Designing a nanobody against a WYL domain-containing protein

The target is a WYL domain-containing protein from Aggregatibacter actinomycetemcomitans.

Target sequence: MVLNDIVCKVYSGFCGLNYTKLLCRLFFILERSTRPSQSDSISHGNQLDEVIIKVDAKVAHYFTRRALLPNQEIIRHIENGELLIACKNIHEMEIIPLVQYWIPYLMVISPREMQKKITHKLQQYLISNN

Starting nanobody, numbered sequentially along the chain: QVQLQESGGGSVQAGGSLRLSCVASGSISSITIMDWYRQAPGKQRELVAGIVGEYFKFYGDFVKGRFTISRDNAKNTVYLQMDSLKPEDTAVYYCAADKGYYREGNIAYWGHGTQVTVSS

This is the structural model for those sequences.
């Protein structure tokens, strides 16, 4: 699994700072230490054949300039300068943190289960903030 | 192993409407995206509209709200409602289907095409 490298590359491309690799490493350590190992430790998230993501026009140029998502392929150029991107043969945890980082500019279109998971997290966050 | 059959093409005056249909058969359970493309003489094939799964609809830039894609899952049929037609919409319209991760040039299944002619 190359999730650590993918997250570090995204942060480095965004921040452009040398110590972003340390932040990526801390992110992986915190994510592992905060995940319960009991009931949902077996594939926290699923291995997926494909994830389809809509990219807002405001950030589309970042994704056409270089691959920012794992196994990224731009499959459609749609109206208003938006993109559809497919990511093939990936684990859920490779893609969900990246989509969440780019909210509201990346929207998961397929699978619907992943879209609903992210939506649920956002709803819970909003409830917590009132 | 997926077959696509378009219908509904024909001739219409500018400002008119047409409704295209595409019936899918065969091993269709693996299909994630269904699209409409068009190709006018001397031009490259271009995206008109598409639908991911059951509900996410997208369009090419030139459509500007004039066309609407829809899907009837009970009939395995995708429709393209074309309103406010212009002479520049004259083209052969193709139905296409794939698993959703093929680039536009590598779409796995294509229909035969149906001619749409819009006269001034």
């Amino acid at each position: 699994m190359v999730l650590n490298d993918i997250v570090c590359k995204v942060y480095s491309g965004f921040c452009g700072l040398n110590y972003t690799k340390l932040l990526c490493r801390l992110f992986f350590i915190l994510e592992r230490s905060t995940r319960p190992s009991q009931s949902d430790s077996i594939s926290h998230g699923n291995q997926l054949d494909e994830v389809i993501i809509k990219v807002d026009a405001k950030v589309a140029h970042y994704f056409t300039r270089r691959a920012l998502l794992p196994n990224q392929e731009i499959i459609r150029h749609i109206e208003n300068g938006e993109l559809l991107i497919a990511c093939k043969n990936i684990h859920e945890m490779e893609i969900i943190p990246l989509v969440q980082y780019w909210i509201p500019y990346l929207m998961v279109i397929s699978p619907r289960e992943m879209q609903k998971k992210i939506t649920h997290k956002l709803q819970q966050y909003l409830i917590s903030n009132n | 192993q997926v077959q696509l059959q378009e219908s509904g093409g024909g001739s219409v005056q500018a400002g008119g409407s047409l409704r295209l249909s595409c019936v899918a058969s065969g091993s269709i359970s693996s299909i994630t995206i269904m699209d409409w493309y068009r190709q006018a003489p001397g031009k490259q094939r271009e995206l008109v509209a598409g639908i991911v799964g059951e509900y996410f609809k997208f369009y090419g830039d030139f459509v500007k709200g004039r066309f609407t894609i829809s899907r009837d899952n009970a009939k395995n049929t995708v429709y393209l409602q074309m309103d406010s037609l212009k002479p520049e919409d004259t083209a052969v319209y193709y139905c296409a289907a794939d698993k959703g991760y093929y680039r536009e040039g590598n779409i796995a299944y294509w229909g035969h095409g149906t001619q749409v002619t819009v006269s001034s």

Every structure and binding effect described here is a computed prediction, not a measurement.

Step 1. Q: Would T32N in CDR1 and F56L in CDR2 help or hurt the predicted interaction? A: Hurt, badly. In the starting design, our baseline, T32 hydrogen-bonds to target E50, and F56 rests against target K54, L84 and I109. The variant has no reliable pose. Leucine may cover that patch less well than a ring, but either replacement could be responsible.

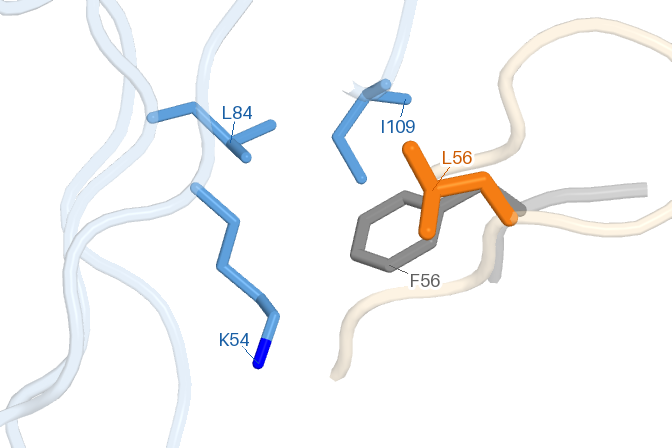
F56L overlaid on the baseline pose near target K54, L84 and I109, with the old side chain gray, the new one orange and target residues blue. Only one of the repeated predictions is pictured each time, with dashes for its possible hydrogen bonds; a bond that most other predictions lack is treated as absent in the text.

Step 2. Q: Do I33E in CDR1 and Y59F in CDR2 improve complementarity? A: No, predicted binding worsens sharply, and the model cannot place the binder with confidence. Baseline I33 touches target I52, while Y59 lies against target E79 and pairs with its backbone. Phenylalanine could keep that pairing, so the charge beside a hydrophobic residue is the likelier, though unproven, problem.

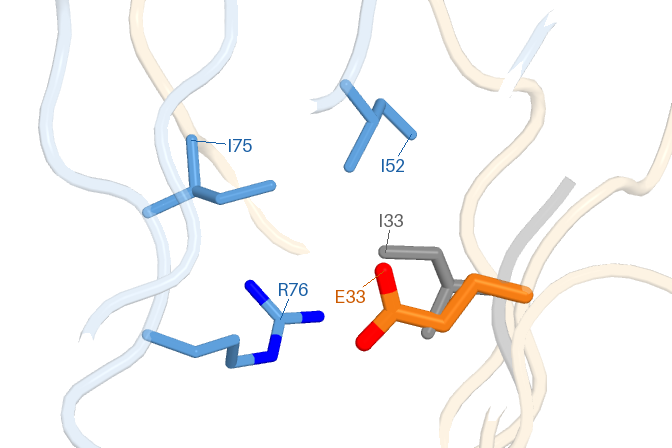
I33E overlaid on the baseline pose near target I52, I75 and R76.

Step 3. Q: Is the CDR3 variant with Y101H, R103F and E104D an improvement over the baseline? A: No, it is predicted to be a step backward. Y101 packs against target K88, whereas histidine only grazes K88 and E50. Positions 103 and 104 leave their faint contacts around target I75 and R76, with F103 settling against K88 and D104 brushing it. The loop seems to shift, for reasons we cannot pin on one replacement.

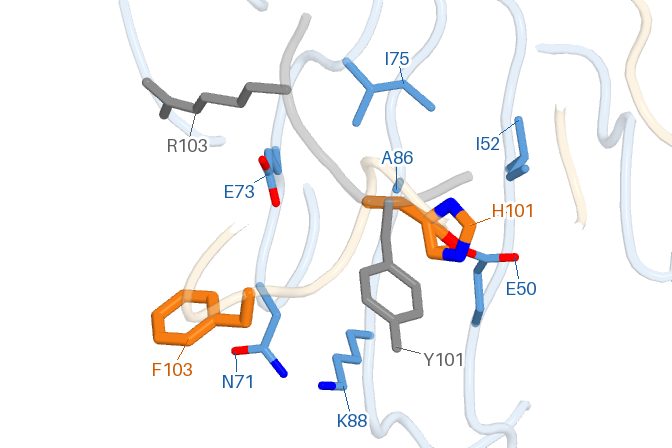
Y101H and R103F near target E50, I52, E73, I75 and K88.

Step 4. Q: Would Y101A alone help or hurt? A: Help, greatly, in the prediction. The ring's contact with target K88 gives way to hydrogen bonds from the backbone of A101 to target E50 and K88, plus packing on target I52. Binder R103 also gains a salt bridge to target E73. A small side chain probably lets CDR3 approach the target's strands more closely. This becomes the baseline.

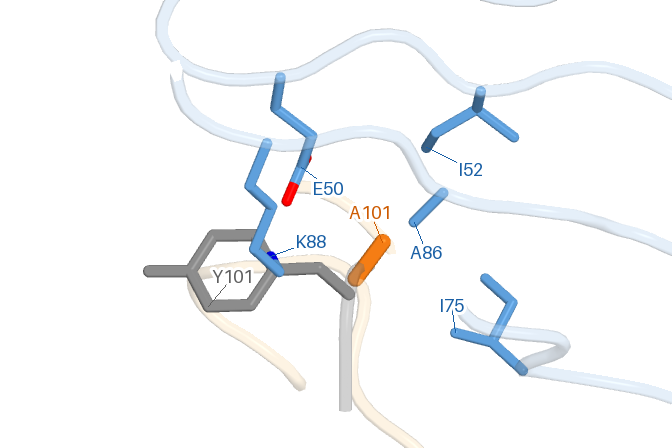
Y101A near target E50, I52 and K88.

Step 5. Q: Do I33T, F56L and Y102F, one in each CDR, improve the fit? A: No, computed binding is far worse, with no dependable pose. Baseline Y102 leans on target K88 and bonds to target R76 through its backbone, which phenylalanine should still allow. The other two replacements shrink hydrophobic side chains, a plausible cause that this combination cannot confirm.

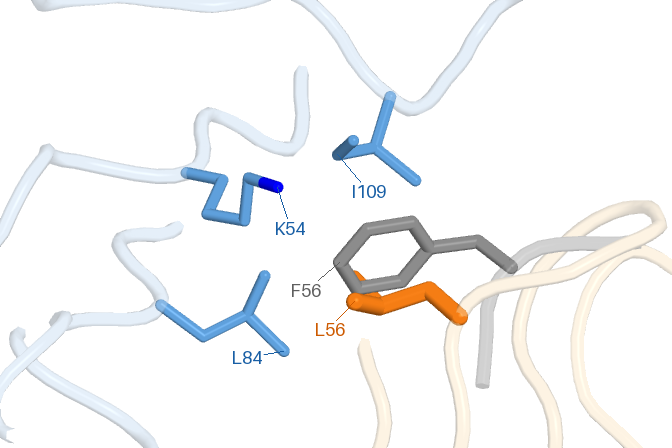
F56L near target K54, L84 and I109.

Step 6. Q: Is the CDR2 variant with V52E and F56Y better than the baseline? A: No, it is a large predicted setback, and its placement is uncertain. Binder V52 and F56 both touch target I109. Adding a carboxylate and a hydroxyl there may force polar groups into a greasy patch, although their separate costs are unknown.

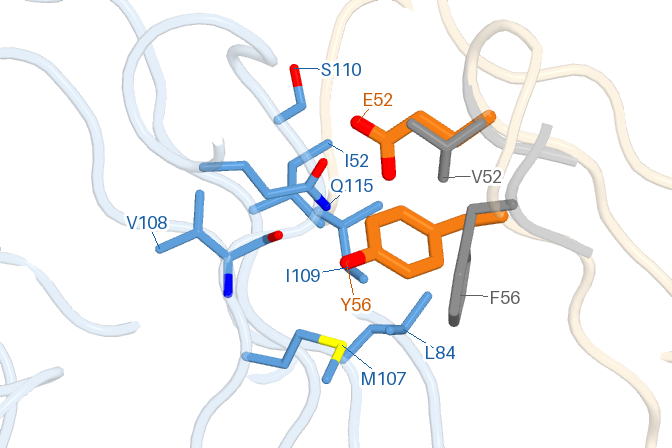
V52E and F56Y overlaid on the baseline pose near target I52, L84 and I109.

Step 7. Q: Would V52I and F58Y in CDR2, with Y102K in CDR3, help or hurt? A: Help, by the model's estimate. The larger isoleucine keeps target I109 and also reaches target I52. Y58 retains phenylalanine's packing on target R76, I78 and L84. K102 gives up contact with target K88 but keeps the backbone bond to R76. Fuller hydrophobic packing may explain the gain, but the credit is shared, and all three enter the baseline.

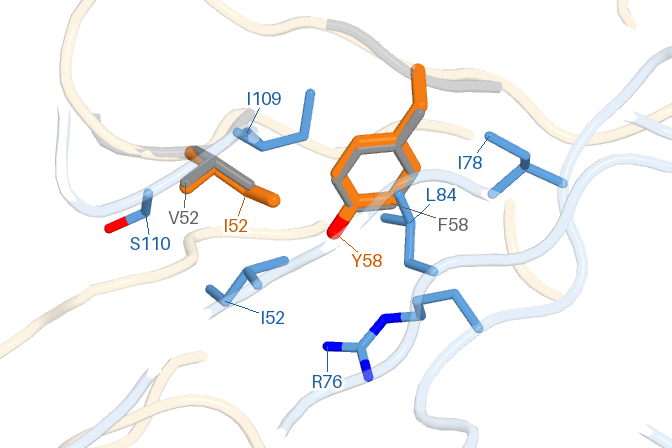
V52I and F58Y near target I52, R76, I78, L84 and I109.

Step 8. Q: Does A101R in CDR3 improve complementarity? A: No, modelled binding worsens. Alanine nestles against target E50 and I52, with backbone bonds to E50 and K88. Arginine loses these and merely skims K88. A salt bridge to E50 might seem possible, but, as with tyrosine, bulk appears to keep the backbone away.

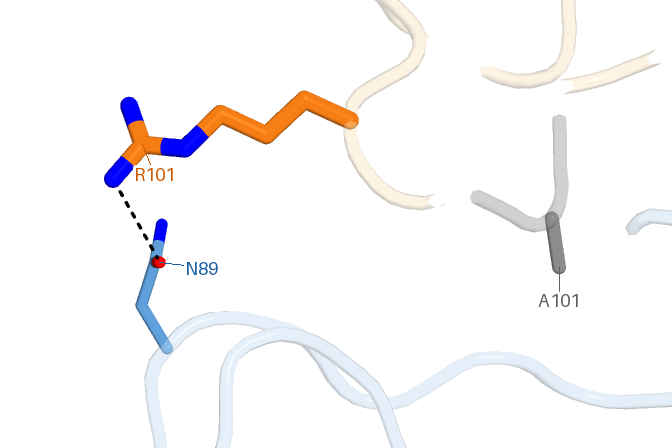
A101R near target N89, with the baseline binder overlaid on the new pose.

Step 9. Q: Is the I107Y variant, in CDR3, an improvement? A: No, the prediction puts it behind the baseline. Isoleucine hardly reaches target R76, while tyrosine packs against it and hydrogen-bonds to it. Binder A101 also gains contact with target I75, and binder E104 pairs with the I75 backbone. These added contacts do not explain the decline.

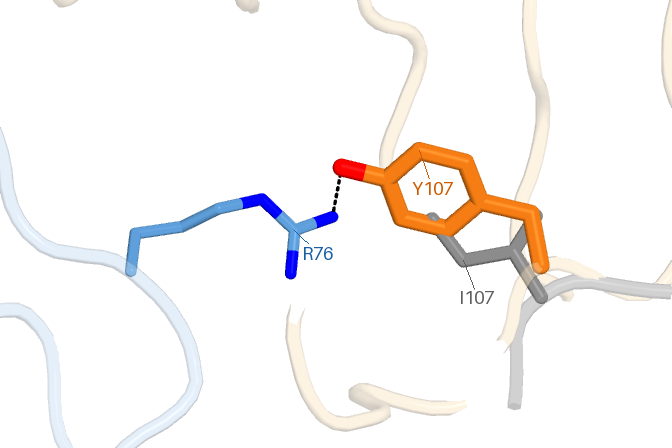
I107Y beside target R76.

Step 10. Q: Would T32K in CDR1 and K57P in CDR2 help or hurt? A: Help, according to the prediction. T32 by now only grazes target E50 and I52, whereas the longer, positive lysine forms a salt bridge with E50. Position 57 makes no steady target contact before or after, though proline could stiffen CDR2, and neighboring Y58 gains a hydrogen bond to target R76. Either replacement may contribute, and both join the baseline.

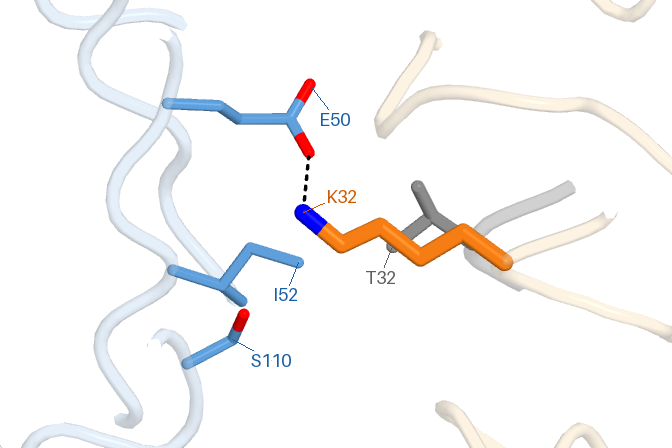
T32K near target E50, I52 and S110.

Step 11. Q: Do Y55E in CDR2 and A101K in CDR3 improve the fit? A: No, predicted binding falls steeply. Y55 packs on target I109 and R112 and hydrogen-bonds to the I109 backbone. Glutamate gains a salt bridge to R112 but abandons I109. K101, like arginine, loses alanine's close contacts and only brushes target K88. Binder Y37, L47 and K102 also lose their hold on target R76, so one new charge pair apparently cannot cover the losses.

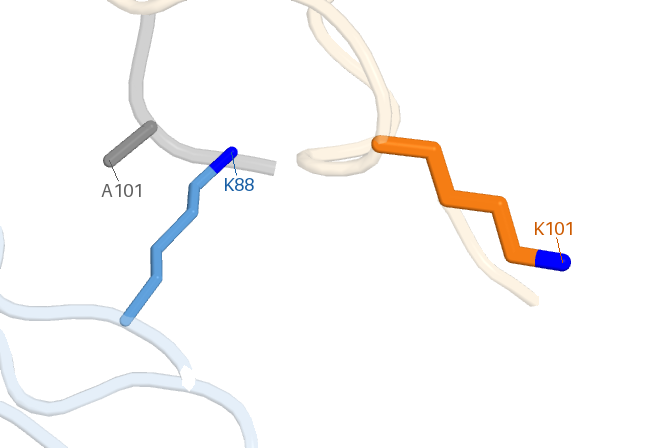
A101K near target K88, with the baseline binder overlaid on the new pose.

Step 12. Q: Is the D35H variant, in CDR1, better than the baseline? A: No, it is computed to be far worse, and no convincing pose emerges. D35 forms a salt bridge with target R76. Histidine is bulkier and lacks the negative charge, so it probably cannot partner that arginine. This single replacement suffices to unsettle the modelled complex.

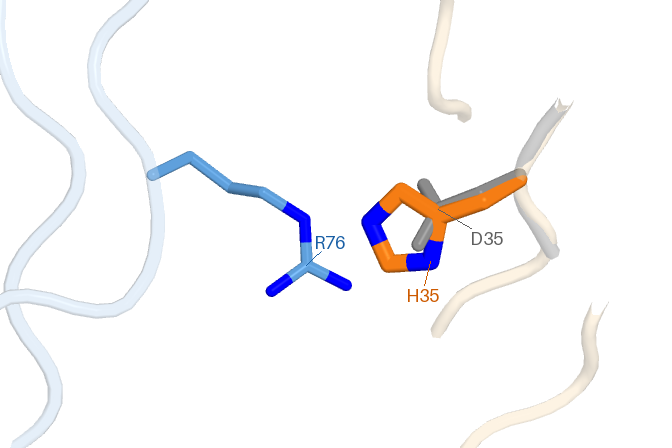
D35H overlaid on the baseline pose beside target R76.

Step 13. Q: Would D35E in CDR1, with F56L and Y59H in CDR2, help or hurt? A: Hurt, by a wide predicted margin. E35 keeps the salt bridge to target R76, and H59 keeps its contacts with target E79 while adding a hydrogen bond. L56, however, holds only target I109, losing K54 and L84. Binder Y55 lets go of I109, and binder L47 of R76, although binder E104 now touches R76. F56L features in a third poor variant, which is suggestive, but it is never tested alone.

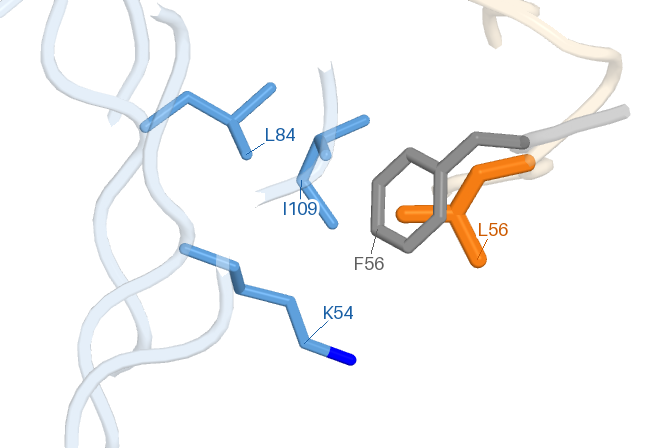
F56L beside target K54, L84 and I109.

Step 14. Q: Does R103I in CDR3 improve complementarity? A: No, predicted binding is essentially unchanged. Arginine packs on target E73 and forms a salt bridge with it, while isoleucine packs on E73 and I75. Hydrophobic contact seems to make up for the lost charge pair. The baseline keeps R103.

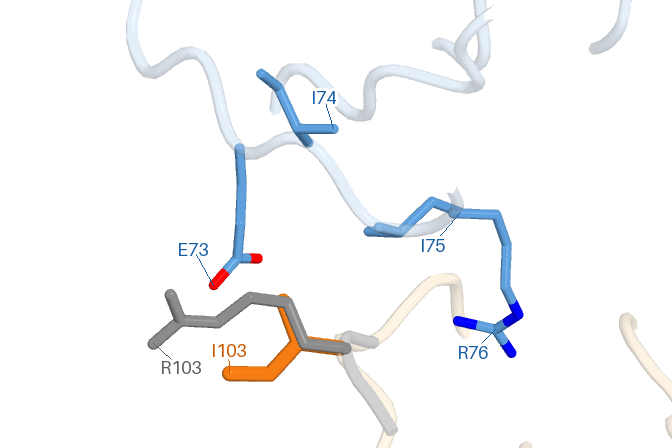
R103I near target E73, I74, I75 and R76.

Step 15. Q: Is the Y58N variant, in CDR2, an improvement? A: No, it is a long step backward in the model, leaving no trustworthy pose. Y58 hydrogen-bonds to target R76 and spreads across R76, I78 and L84. Asparagine can hydrogen-bond too, but is probably too short and polar to stand in for the ring.

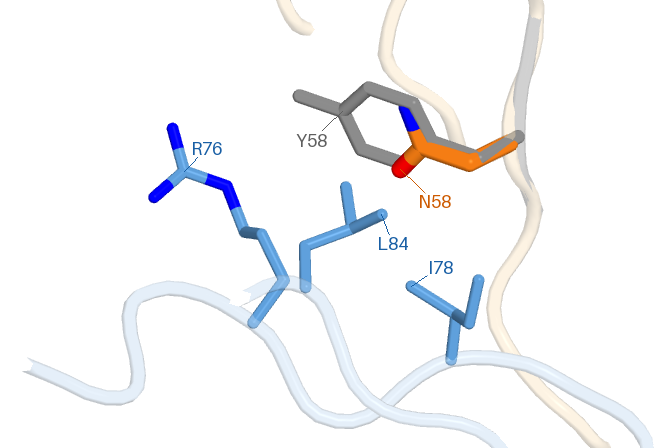
Y58N overlaid on the baseline pose near target R76, I78 and L84.

Step 16. Q: Would Y58E in CDR2, with G100N and K102M in CDR3, help or hurt? A: Hurt, severely, in the prediction, and the pose is again unresolved. Baseline G100 lightly touches target E50, and K102 bonds to target R76 through its backbone. Glutamate might attract R76 but offers little to target I78 and L84. Losing the ring fits the previous step, though the CDR3 replacements may add to the damage.

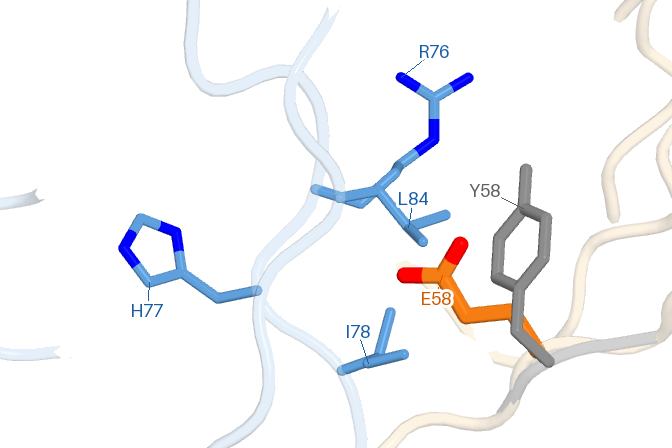
Y58E overlaid on the baseline pose near target R76, I78 and L84.

Step 17. Q: Do Y55M, F56W and Y58F, all in CDR2, improve the fit? A: No, expected binding is much worse, without a credible pose. Methionine and phenylalanine lack the hydroxyls available for bonding to the target's I109 backbone and R76, and tryptophan may crowd target K54, L84 and I109. Earlier baselines dock with F58, so suspicion leans toward the other two replacements.

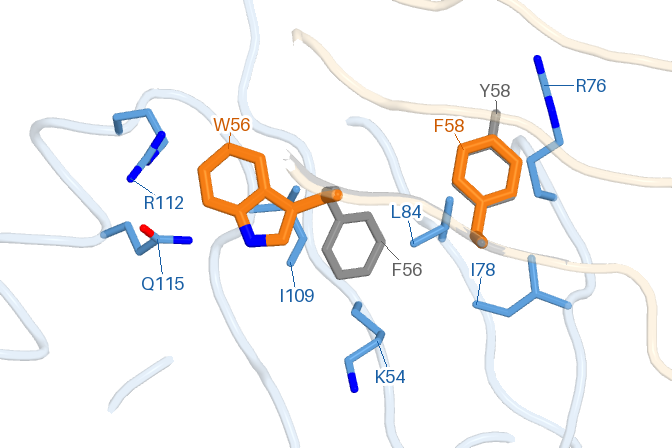
F56W and Y58F overlaid on the baseline pose near target K54, R76, I78, L84 and I109.

The best design is the baseline from step 10, carrying T32K, V52I, K57P, F58Y, Y101A and Y102K. It has a confidently modelled interface and is predicted to bind far better than the starting nanobody.

Final sequence: QVQLQESGGGSVQAGGSLRLSCVASGSISSIKIMDWYRQAPGKQRELVAGIIGEYFPYYGDFVKGRFTISRDNAKNTVYLQMDSLKPEDTAVYYCAADKGAKREGNIAYWGHGTQVTVSS

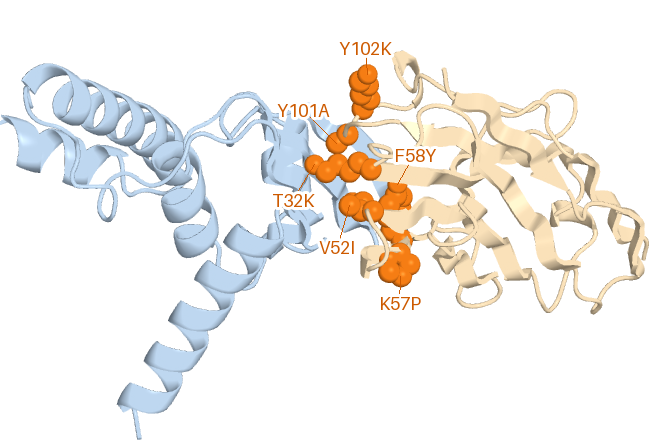
The final complex, with the target pale blue, the binder pale orange and side chains that differ from the start as orange spheres.

What does this target want from a binder? The predictions favor surrounding target R76 with an acid at binder position 35, an aromatic ring at 58, framework Y37 and L47, and the backbone of 102. The hydrophobic strand residues, target I52, I78, L84 and I109, are best met by binder I52, Y55, F56 and Y58, while binder Y59 pairs with the backbone of target E79. Near target E50 and K88, the predictions favor a small residue at 101 that lets the backbone bond, with lysine at 32 supplying a salt bridge. Position 103 accepts arginine or isoleucine.

The predictions argue against bulk at 101, histidine at 35, a small polar residue at 58 and tyrosine at 107. Less certainly, since the replacements come in groups, they discourage changing F56 or putting acids at 33, 52 and 55.